Q: The target is Glycine cleavage system protein H, from Clostridia, and the binder is a nanobody.

Target sequence: MTEHTVLDGYFYTKDDTWVRKTETGSIRFGITDYAQQKLKRIEYLSLPDVGEKVGQFEALGEIESMKAVSELISPLTGQVKAVNGQATDTPSLVNQRPFETGWLLELDCEDFGAQTRALMDAAAYRAYRGQ

Starting nanobody: QVQLVESGGGSVQAGGSLRLSCAASGYTDNIIKMAWFRQAPGKGDERVAVIYTRTGITNYADSVKGRFTISQDNAKNTVYLQMNSLKPEDTALYYCASADRDSSSGTYNNWGQGTQVTVSS

Co-folded model of the target and the binder:
């Protein structure tokens, strides 16, 4: 039986994304440990361009695993500030360190506090995924 | 080697509609997204719409959201831009671009020559 890691202090979505505020105030997100385990080996990431506007719970890109191409769903409304070049160059980082070097995007979010009302804390996400 | 050819441009009165086409030919198997850009006189380039061809995900610039629709016909390797409720501000050279699986995220490696759209008031 494989358990999955859930970090306290992060926010989560039903689409298996995690969200945290960075030290500079931008919002970083990626997929959860549950999601990377379910997808198996990730082979390609097709992410939006810097400057694109994305909507909360809307598809914004694709994750290609060994089995399928899946939609990546935005946890927040915002504008893309940065894309993780290390992860796009080496997608296995998403499997190995989904919360650290395997992050996907940083967003500028004007109403972050208000938007977190639609997100789960760690305890809620653990309950959601039956942990 | 991918070639992109736009068509469907022309002149139309404000409030009217046009449909642009972008036909892709050559080695198209690795295309993962296609986009429409426009360049108005005296202004920089703007990406107005993008479609991720494998999943059908779309995104739009705020300036055209609700009025323009990007769509695709994968059997013909063609994307379309349906432009409704056209305004004089939409006057521009419209051109398409594609990115294949080998390109970096955020880059387009094939570009069309463009088709002119002119909207008169």
């Amino acid at each position: 039986m494989t358990e999955h890691t859930v970090l306290d202090g992060y926010f989560y979505t039903k689409d298996d994304t995690w969200v945290r505020k960075t030290e500079t105030g931008s919002i970083r997100f990626g997929i959860t440990d549950y999601a990377q385990q379910k997808l198996k080996r990730i082979e390609y990431l097709s992410l939006p361009d810097v400057g694109e506007k994305v909507g909360q719970f809307e598809a914004l890109g694709e994750i290609e695993s060994m089995k399928a191409v899946s939609e990546l769903i935005s946890p927040l409304t915002g504008q893309v500030k940065a894309v993780n070049g290390q992860a796009t160059d080496t997608p296995s980082l998403v499997n190995q360190r989904p919360f650290e070097t395997g992050w996907l995007l940083e967003l500028d979010c004007e109403d972050f506090g208000a938007q977190t009302r639609a997100l789960m804390d760690a305890a809620a996400y653990r309950a959601y995924r039956g942990q | 080697q991918v070639q992109l050819v736009e068509s469907g441009g022309g002149s139309v009165q404000a409030g009217g509609s046009l449909r642009l086409s972008c036909a892709a030919s050559g080695y198209t198997d690795n295309i993962i997204k296609m986009a429409w850009f426009r360049q108005a006189p005296g202004k920089g380039d703007e990406r107005v719409a993008v479609i991720y061809t494998r999943t059908g995900i779309t995104n739009y610039a705020d300036s055209v959201k609700g009025r323009f629709t990007i769509s695709q016909d994968n059997a013909k390797n063609t994307v379309y831009l349906q432009m409704n409720s056209l305004k004089p501000e939409d006057t521009a050279l419209y051109y398409c671009a594609s990115a294949d699986r080998d390109s970096s995220s955020g880059t387009y490696n094939n570009w069309g020559q463009g088709t002119q759209v002119t909207v008169s008031s």

The structures are modelled, and each change's effect is inferred from how a prediction model rates the interface; none of it is measured.

Q: Counting sequentially along each chain, the first variant is Ile32Leu, in CDR1. Ile32 rests against the target's Tyr44, on a strand. What does the change do?

A: Predicted affinity is lower. The model no longer settles on a reliable placement for Leu32, so its contacts can't be read. Leucine is as large and as greasy as isoleucine and differs only in shape, so the contacts leave the result unexplained. The starting design remains the incumbent.

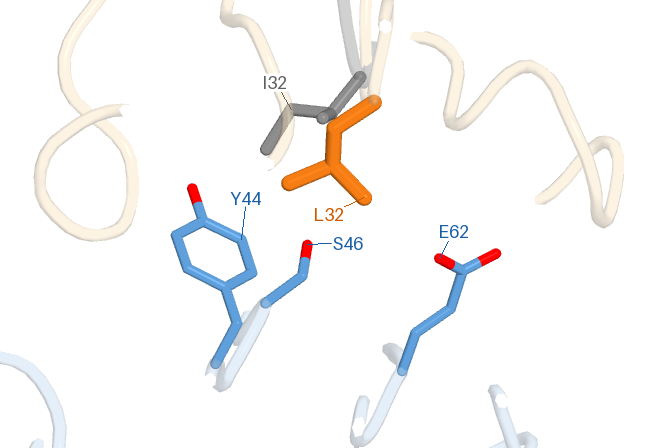
Ile32Leu in close-up, old side chain gray, new one orange, with the target's Tyr44, Ser46 and Glu62 in blue. Each close-up shows one of several predicted models, with close polar atoms joined by dashes; the text follows the consensus of the predictions, so the two can differ.

Q: Next is Ser105Gly, in CDR3. The serine's side chain hydrogen-bonds to the backbone of the target's Leu47, and the residue also touches Thr88, on a helix. What happens when that side chain is removed?

A: The variant is predicted to bind more tightly, and Gly105 is carried forward. The glycine keeps a link to Leu47, now backbone to backbone. Nearby, Asp100 gains a backbone hydrogen bond to Tyr44, and Ser104 gains hydrogen bonds to Thr88 and Asp89. A likely reason is that glycine's flexibility lets the loop settle closer to the target.

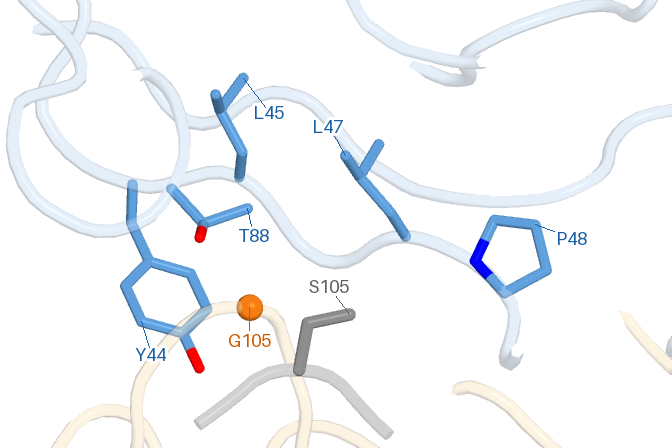
Ser105Gly beside the target's Tyr44, Leu45, Leu47, Pro48 and Thr88.

Q: Now three changes arrive together: Thr55Gly and Asn59Pro in CDR2, and Ser103Tyr in CDR3. In the incumbent, Thr55 touches Glu62 and hydrogen-bonds to it, Asn59 has slight contact with Glu52 and Lys53, and Ser103 makes a backbone hydrogen bond to Tyr44. How does the trio fare?

A: It is predicted to be very harmful. None of the three new residues has a dependable position in the model. Glycine and proline both give up side chains that can hydrogen-bond, which may contribute, but the trio can't be untangled. The incumbent stands.

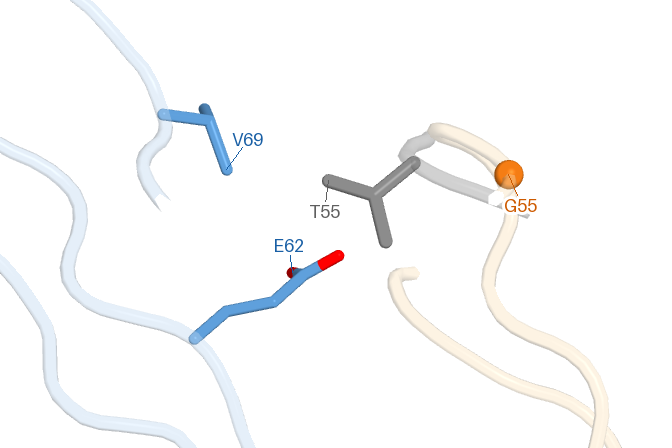
Thr55Gly, laid onto the earlier design's pose, near the target's Glu62 and Val69.

Q: Another trio brings back Ile32Leu, with Arg101Lys and Gly106Asn in CDR3. Ile32 still leans on Tyr44, Arg101 touches Glu64 and forms a salt bridge with it, and Gly106 makes a backbone hydrogen bond to Tyr44. What is the outcome?

A: Predicted binding is greatly improved, and all three changes join the incumbent. Leu32 now meets Ser46. Lys101 keeps the salt bridge to Glu64 and touches Tyr44. Asn106 hydrogen-bonds through its side chain to the backbones of Leu45 and Leu47, and lies against Leu47 and Thr88. Three hydrogen bonds from neighboring CDR3 residues disappear. Asparagine's polar side chain, which glycine lacks, plausibly helps, but no single change can claim the gain.

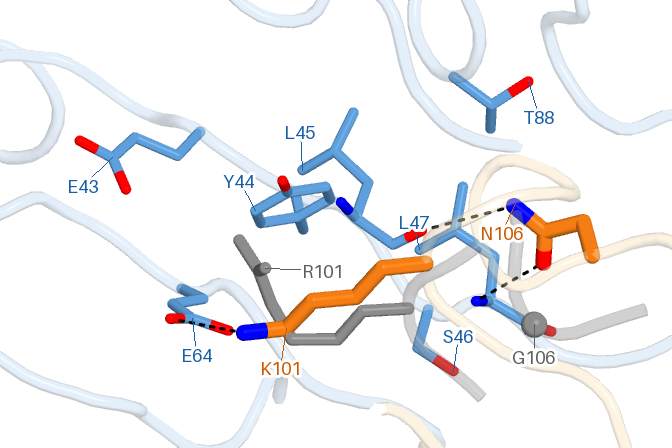
Gly106Asn and Arg101Lys among the target's Glu43, Tyr44, Leu45, Ser46, Leu47, Glu64 and Thr88.

Q: Ile57Val, in CDR2, comes alone. Ile57 sits against the target's Ala59, Leu60, Gly61 and Glu71. Does trimming it matter?

A: Considerably: the variant is predicted to bind much more weakly, and the incumbent keeps Ile57. The model finds no trustworthy placement for the valine. Valine is slightly smaller, so it probably fills this largely nonpolar spot less well.

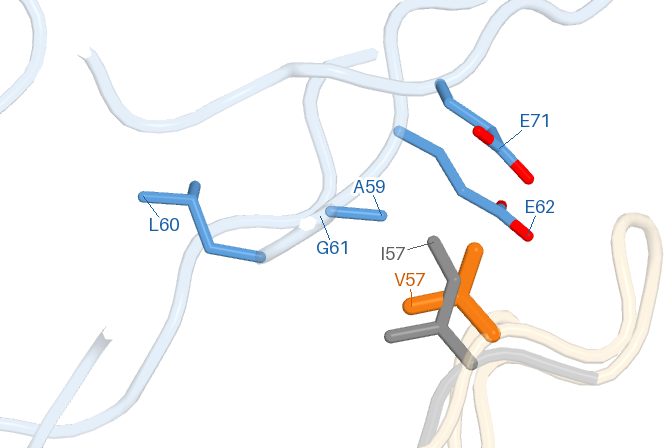
Ile57Val near the target's Ala59, Leu60, Gly61, Glu62 and Glu71.

Q: Next door, Gly56Ser is tried alone. Gly56, also in CDR2, has no steady contact with the target. What does a small polar side chain bring there?

A: It is predicted to be harmless, with predicted affinity essentially the same, and the incumbent keeps glycine. Ser56 finds no steady contact either, which probably explains the indifference.

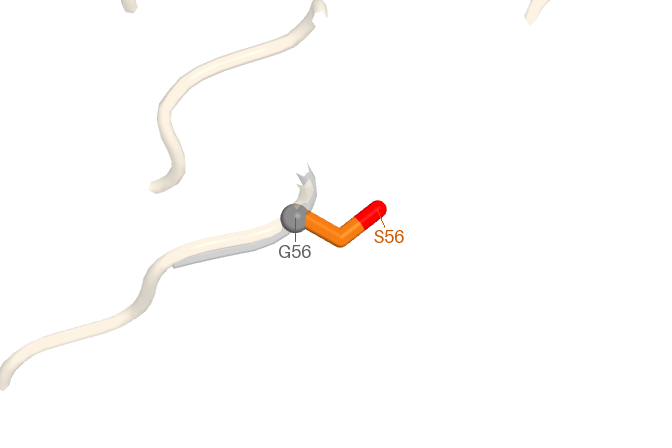
Gly56Ser, with no target residue close enough to be drawn.

Q: Three CDR2 changes follow: Tyr52Leu, Arg54Asp and Asn59Asp. Tyr52 touches Ser46, Gly61 and Glu62, and its side chain hydrogen-bonds to the backbones of Leu47 and Leu60. Arg54 forms salt bridges with Glu62 and Glu64 and lies along Val69. Asn59 contacts Glu52 and hydrogen-bonds to it and to the backbone of Lys53. What do the predictions say?

A: Predicted binding is sharply reduced, and the incumbent is unchanged. The model can't place any of the new side chains with confidence. Putting negative aspartate where Arg54 faces two glutamates likely creates repulsion, though the share of each change is unknown.

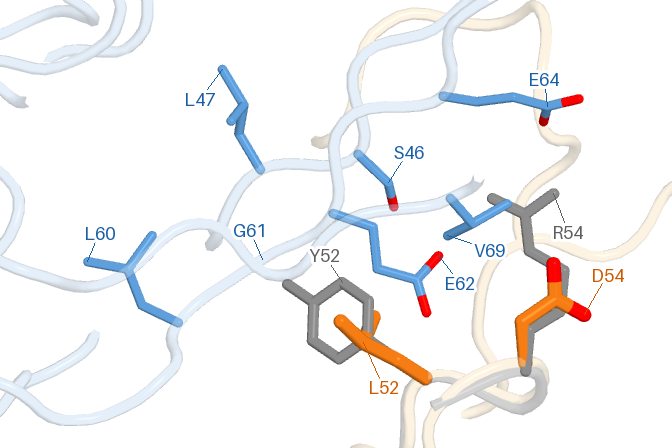
Tyr52Leu and Arg54Asp, laid onto the earlier design's pose, near the target's Ser46, Leu47, Leu60, Gly61, Glu62, Glu64 and Val69.

Q: This variant combines Asn30Ser in CDR1 with Asp100Ser and Lys101Arg in CDR3. Neither Asn30 nor Asp100 has a steady contact with the target. Lys101 touches Tyr44 and forms a salt bridge with Glu64. What follows?

A: The trio is expected to reduce affinity by a wide margin, so it is dropped. Arg101 retains both of the lysine's contacts, while Ser30 and Ser100 make none. Elsewhere, Ile57 loses Leu60 and Asn106 loses Thr88. Those losses are modest, and the contacts don't fully explain so large a drop.

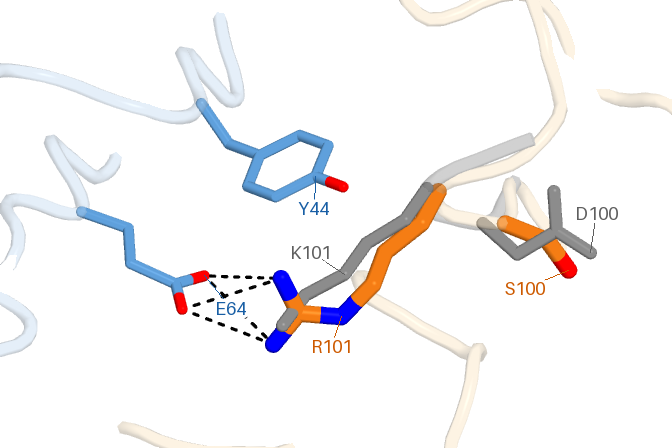
Lys101Arg and Asp100Ser near the target's Tyr44 and Glu64.

Q: Lys101Arg returns, now with Lys33Arg in CDR1 and Gly105Pro in CDR3. Lys33's side chain hydrogen-bonds to the backbone of Leu47 and forms a salt bridge with Asp49, in a target loop. Lys101 makes the contacts just described, and Gly105 makes a backbone hydrogen bond to Ser46. How does this one do?

A: Predicted affinity is much lower, and the incumbent holds. No new residue has a reliable position. Both arginines preserve the positive charge, so charge loss is not the issue. Proline's rigidity in place of flexible glycine is one plausible culprit, but the set doesn't isolate it.

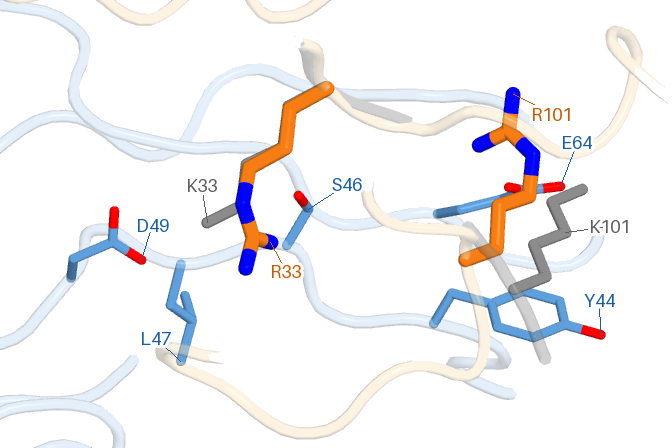
Lys101Arg and Lys33Arg, laid onto the earlier design's pose, near the target's Tyr44, Ser46, Leu47, Asp49 and Glu64.

Q: Back in CDR2, the changes are Arg54Lys, Thr55Ala and Asn59His. Arg54 and Asn59 hold the contacts already described. Thr55 touches Glu62 and Glu71, and hydrogen-bonds to Glu62 through both backbone and side chain. Are these gentler substitutions tolerated?

A: Together they are predicted to be very harmful, and none is kept. Lys54 still lies by Val69 and gains a backbone hydrogen bond to Glu62, but both salt bridges vanish. Ala55 keeps only the backbone hydrogen bond and contact with Glu62. His59 still bonds to Glu52, but exchanges Lys53's backbone for Ala59's. The lost charge pairing may weigh most, though the changes aren't separated.

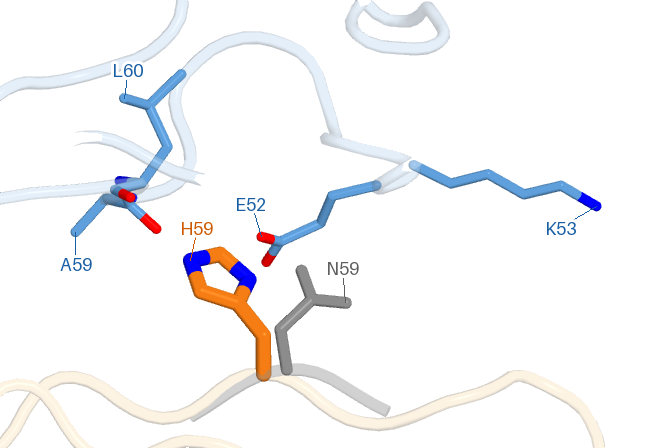
Asn59His near the target's Glu52, Lys53, Ala59 and Leu60.

Q: The next variant joins Tyr52Phe and Thr55Leu in CDR2 with Ser104Ala in CDR3. Tyr52 and Thr55 have the contacts given above, and Ser104 only brushes Leu45, Thr88 and Asp89. What is the verdict?

A: This variant is expected to enhance affinity, and all three changes are carried forward. Phe52 loses the tyrosine's hydrogen bonds but touches Ser46, Leu47, Leu60, Gly61 and Glu62. Leu55 keeps its backbone hydrogen bond to Glu62 and reaches Val69, Ser70 and Glu71. Ala104 just grazes Asp89. Arg54 loses its salt bridge to Glu62, and Asn59 its bond to Glu52. Added nonpolar contact probably outweighs these losses, but the credit is shared.

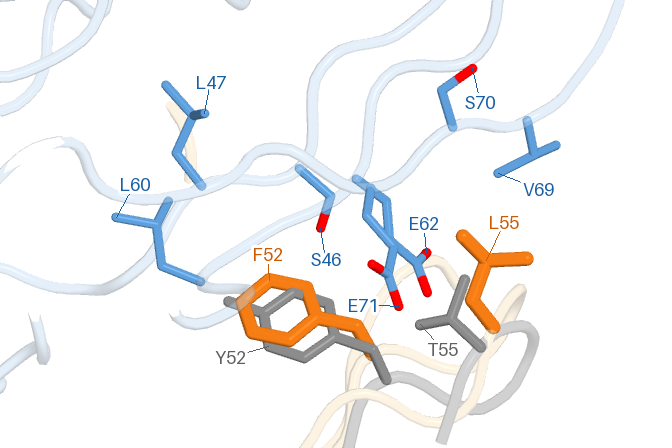
Tyr52Phe and Thr55Leu near the target's Ser46, Leu47, Leu60, Glu62, Val69, Ser70 and Glu71.

Q: Three more changes are tested on that incumbent: Phe52Leu, Asn59Pro and Ala104Trp. Phe52 and Ala104 make the contacts just listed, and Asn59's side chain hydrogen-bonds to the backbone of Lys53. What happens?

A: Predicted binding is drastically reduced, and the incumbent survives. The model gives no firm position for any replacement. Proline cannot supply asparagine's side-chain hydrogen bond, which may be part of the trouble; the other two changes remain equally suspect.

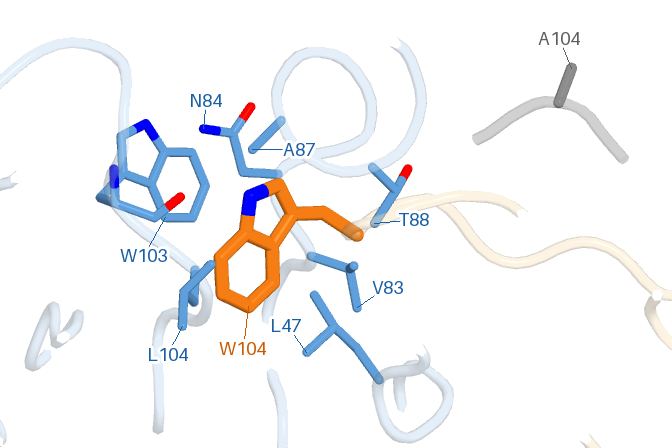
Ala104Trp, laid onto the earlier design's pose, near the target's Leu47, Val83, Asn84, Ala87, Thr88, Trp103 and Leu104.

Q: Here Ile57Met in CDR2 meets Asn106Arg and Tyr108Asn in CDR3. Ile57 touches Ala59, Leu60 and Glu71. Asn106's side chain bonds to the backbones of Leu47 and Pro48, its own backbone bonds to Thr88, and it touches Leu47, Val83 and Thr88. Tyr108 contacts Asp49 and hydrogen-bonds to it. Does the combination work?

A: No: it is predicted to bind far more weakly, and the incumbent stays. None of the three can be placed reliably. Arginine is much bulkier than asparagine and may not fit the same space, but the loss can't be assigned to one position.

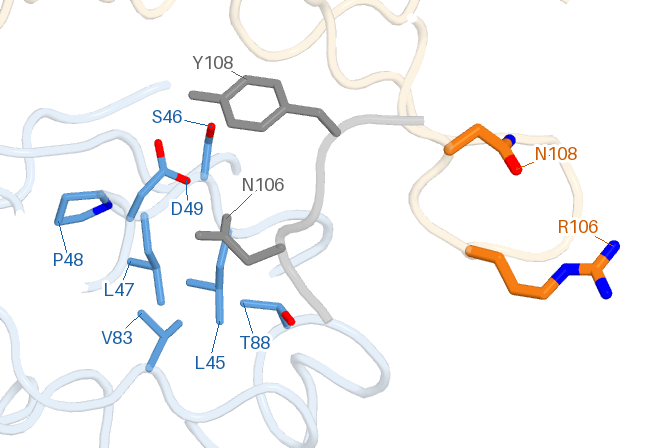
Asn106Arg and Tyr108Asn, laid onto the earlier design's pose, near the target's Leu45, Ser46, Leu47, Pro48, Asp49, Val83 and Thr88.

Q: Leu55Thr restores the original CDR2 residue on its own. Leu55 touches Glu62, Val69, Ser70 and Glu71, with a backbone hydrogen bond to Glu62. Is the reversal noticed?

A: Strongly. Predicted affinity is much lower, and Leu55 stays. The threonine has no dependable placement. Being smaller and more polar, it likely offers less to the nonpolar Val69. This single change supports leucine's value in the current design.

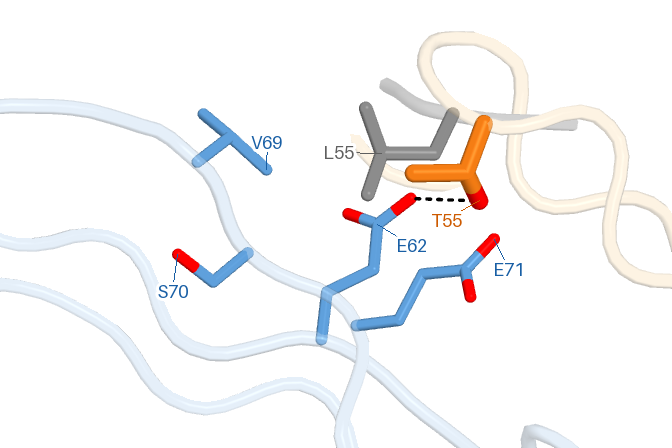
Leu55Thr near the target's Glu62, Val69, Ser70 and Glu71.

Q: Lys33His tests CDR1 alone. Lys33 still pairs with Asp49 and hydrogen-bonds to the backbone of Leu47. Can histidine stand in?

A: It is predicted to be very harmful, so the incumbent retains lysine. His33 merely skims Ser46, and both of the lysine's interactions are gone. Contacts from Arg47, Asn59 and Asn106 also thin out. Histidine is shorter and usually uncharged near neutral pH, so it is probably a poor partner for Asp49.

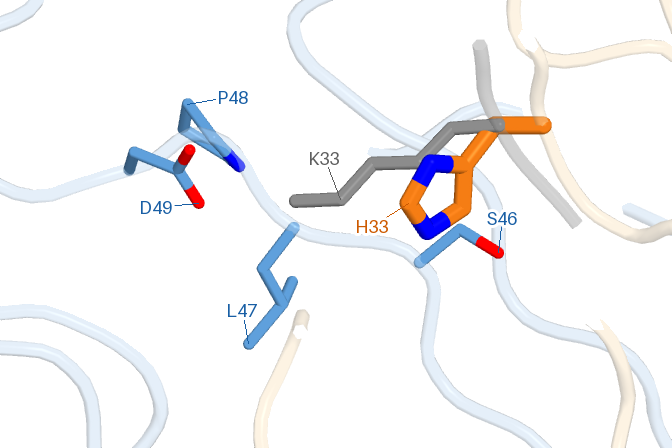
Lys33His near the target's Ser46, Leu47, Pro48 and Asp49.

Q: Asn59Ser is also a lone change, in CDR2. Asn59's side chain bonds to the backbone of Lys53. Is a smaller polar residue enough?

A: Predicted binding is reduced, though less severely than with Lys33His, and asparagine stays. Ser59 hydrogen-bonds to Glu52 instead of Lys53's backbone. The shorter side chain probably can't replace what asparagine does there.

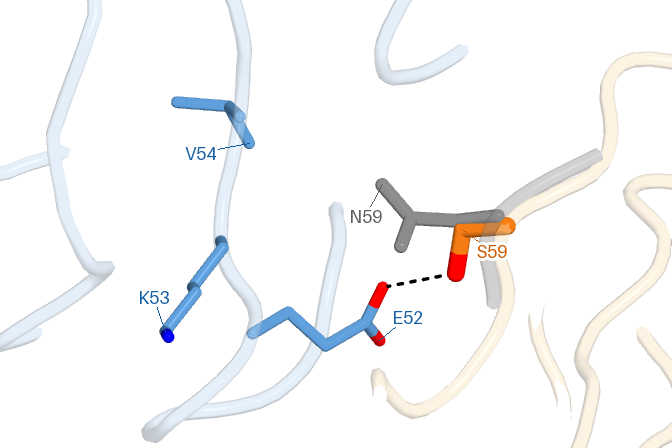
Asn59Ser near the target's Glu52, Lys53 and Val54.

Q: Finally, Phe52Met, in CDR2. Phe52 touches Ser46, Leu47, Leu60, Gly61 and Glu62. Does a flexible nonpolar side chain serve as well?

A: It is expected to reduce affinity severely, and Phe52 remains. Yet Met52 keeps every one of those contacts and adds Pro48, so the contact list doesn't explain the drop. Loss of the aromatic ring is a possible reason.

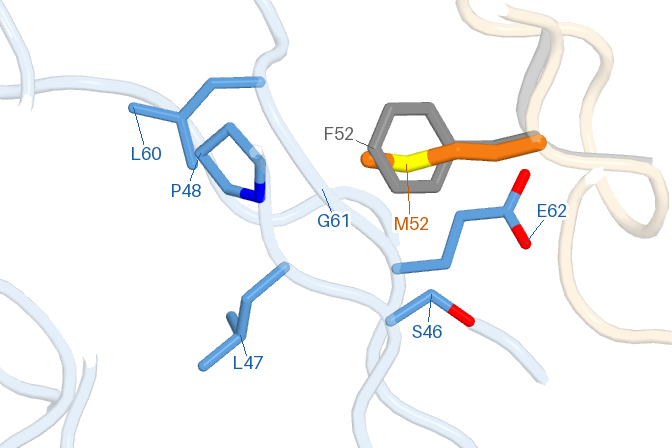
Phe52Met near the target's Ser46, Leu47, Pro48, Leu60, Gly61 and Glu62.

Q: Which design finishes as the overall best?

A: It is the incumbent carrying Ile32Leu, Tyr52Phe, Thr55Leu, Arg101Lys, Ser104Ala, Ser105Gly and Gly106Asn. Its predicted affinity is far higher than the starting design's.

Final nanobody: QVQLVESGGGSVQAGGSLRLSCAASGYTDNILKMAWFRQAPGKGDERVAVIFTRLGITNYADSVKGRFTISQDNAKNTVYLQMNSLKPEDTALYYCASADKDSAGNTYNNWGQGTQVTVSS

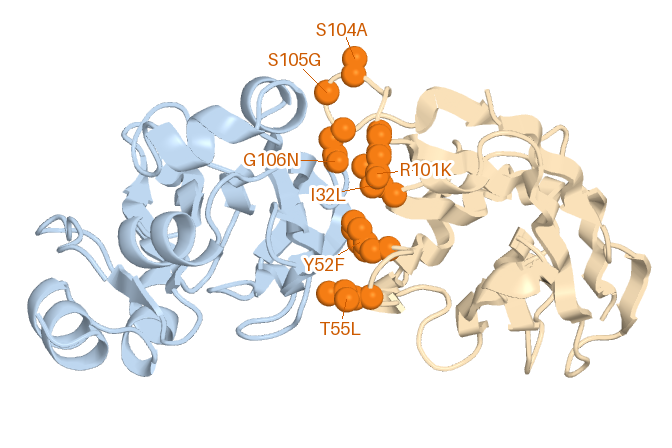
The whole final complex, target pale blue and nanobody pale orange, with side chains that differ from the start as orange spheres.

Q: What does this target want from a binder?

A: The predictions favor a nonpolar CDR2 center flanked by charged and polar contacts. Position 52 favors an aromatic: methionine alone fails, and leucine appears only in failing groups. Position 55 favors leucine over threonine in the final setting, and position 57 favors isoleucine over even valine.

Around that center, Lys33 suits Asp49, and histidine does not replace it. Arg54 faces an acidic patch; lysine and aspartate there fail only within groups, so its exact needs are less certain. Asn59 is favored over serine. In CDR3, Gly105, Asn106 and Tyr108 look valuable, though only Ser105Gly is tested alone. Arg47 and Asp62, in the framework, pair with Asp49 and Glu52, and with Lys53, but are never varied.

The things to avoid are shrinking the nonpolar residues at 55 and 57, giving up the positive charge at 33, and assuming that similar contacts mean similar predicted affinity. Position 56 is more forgiving, at least of serine.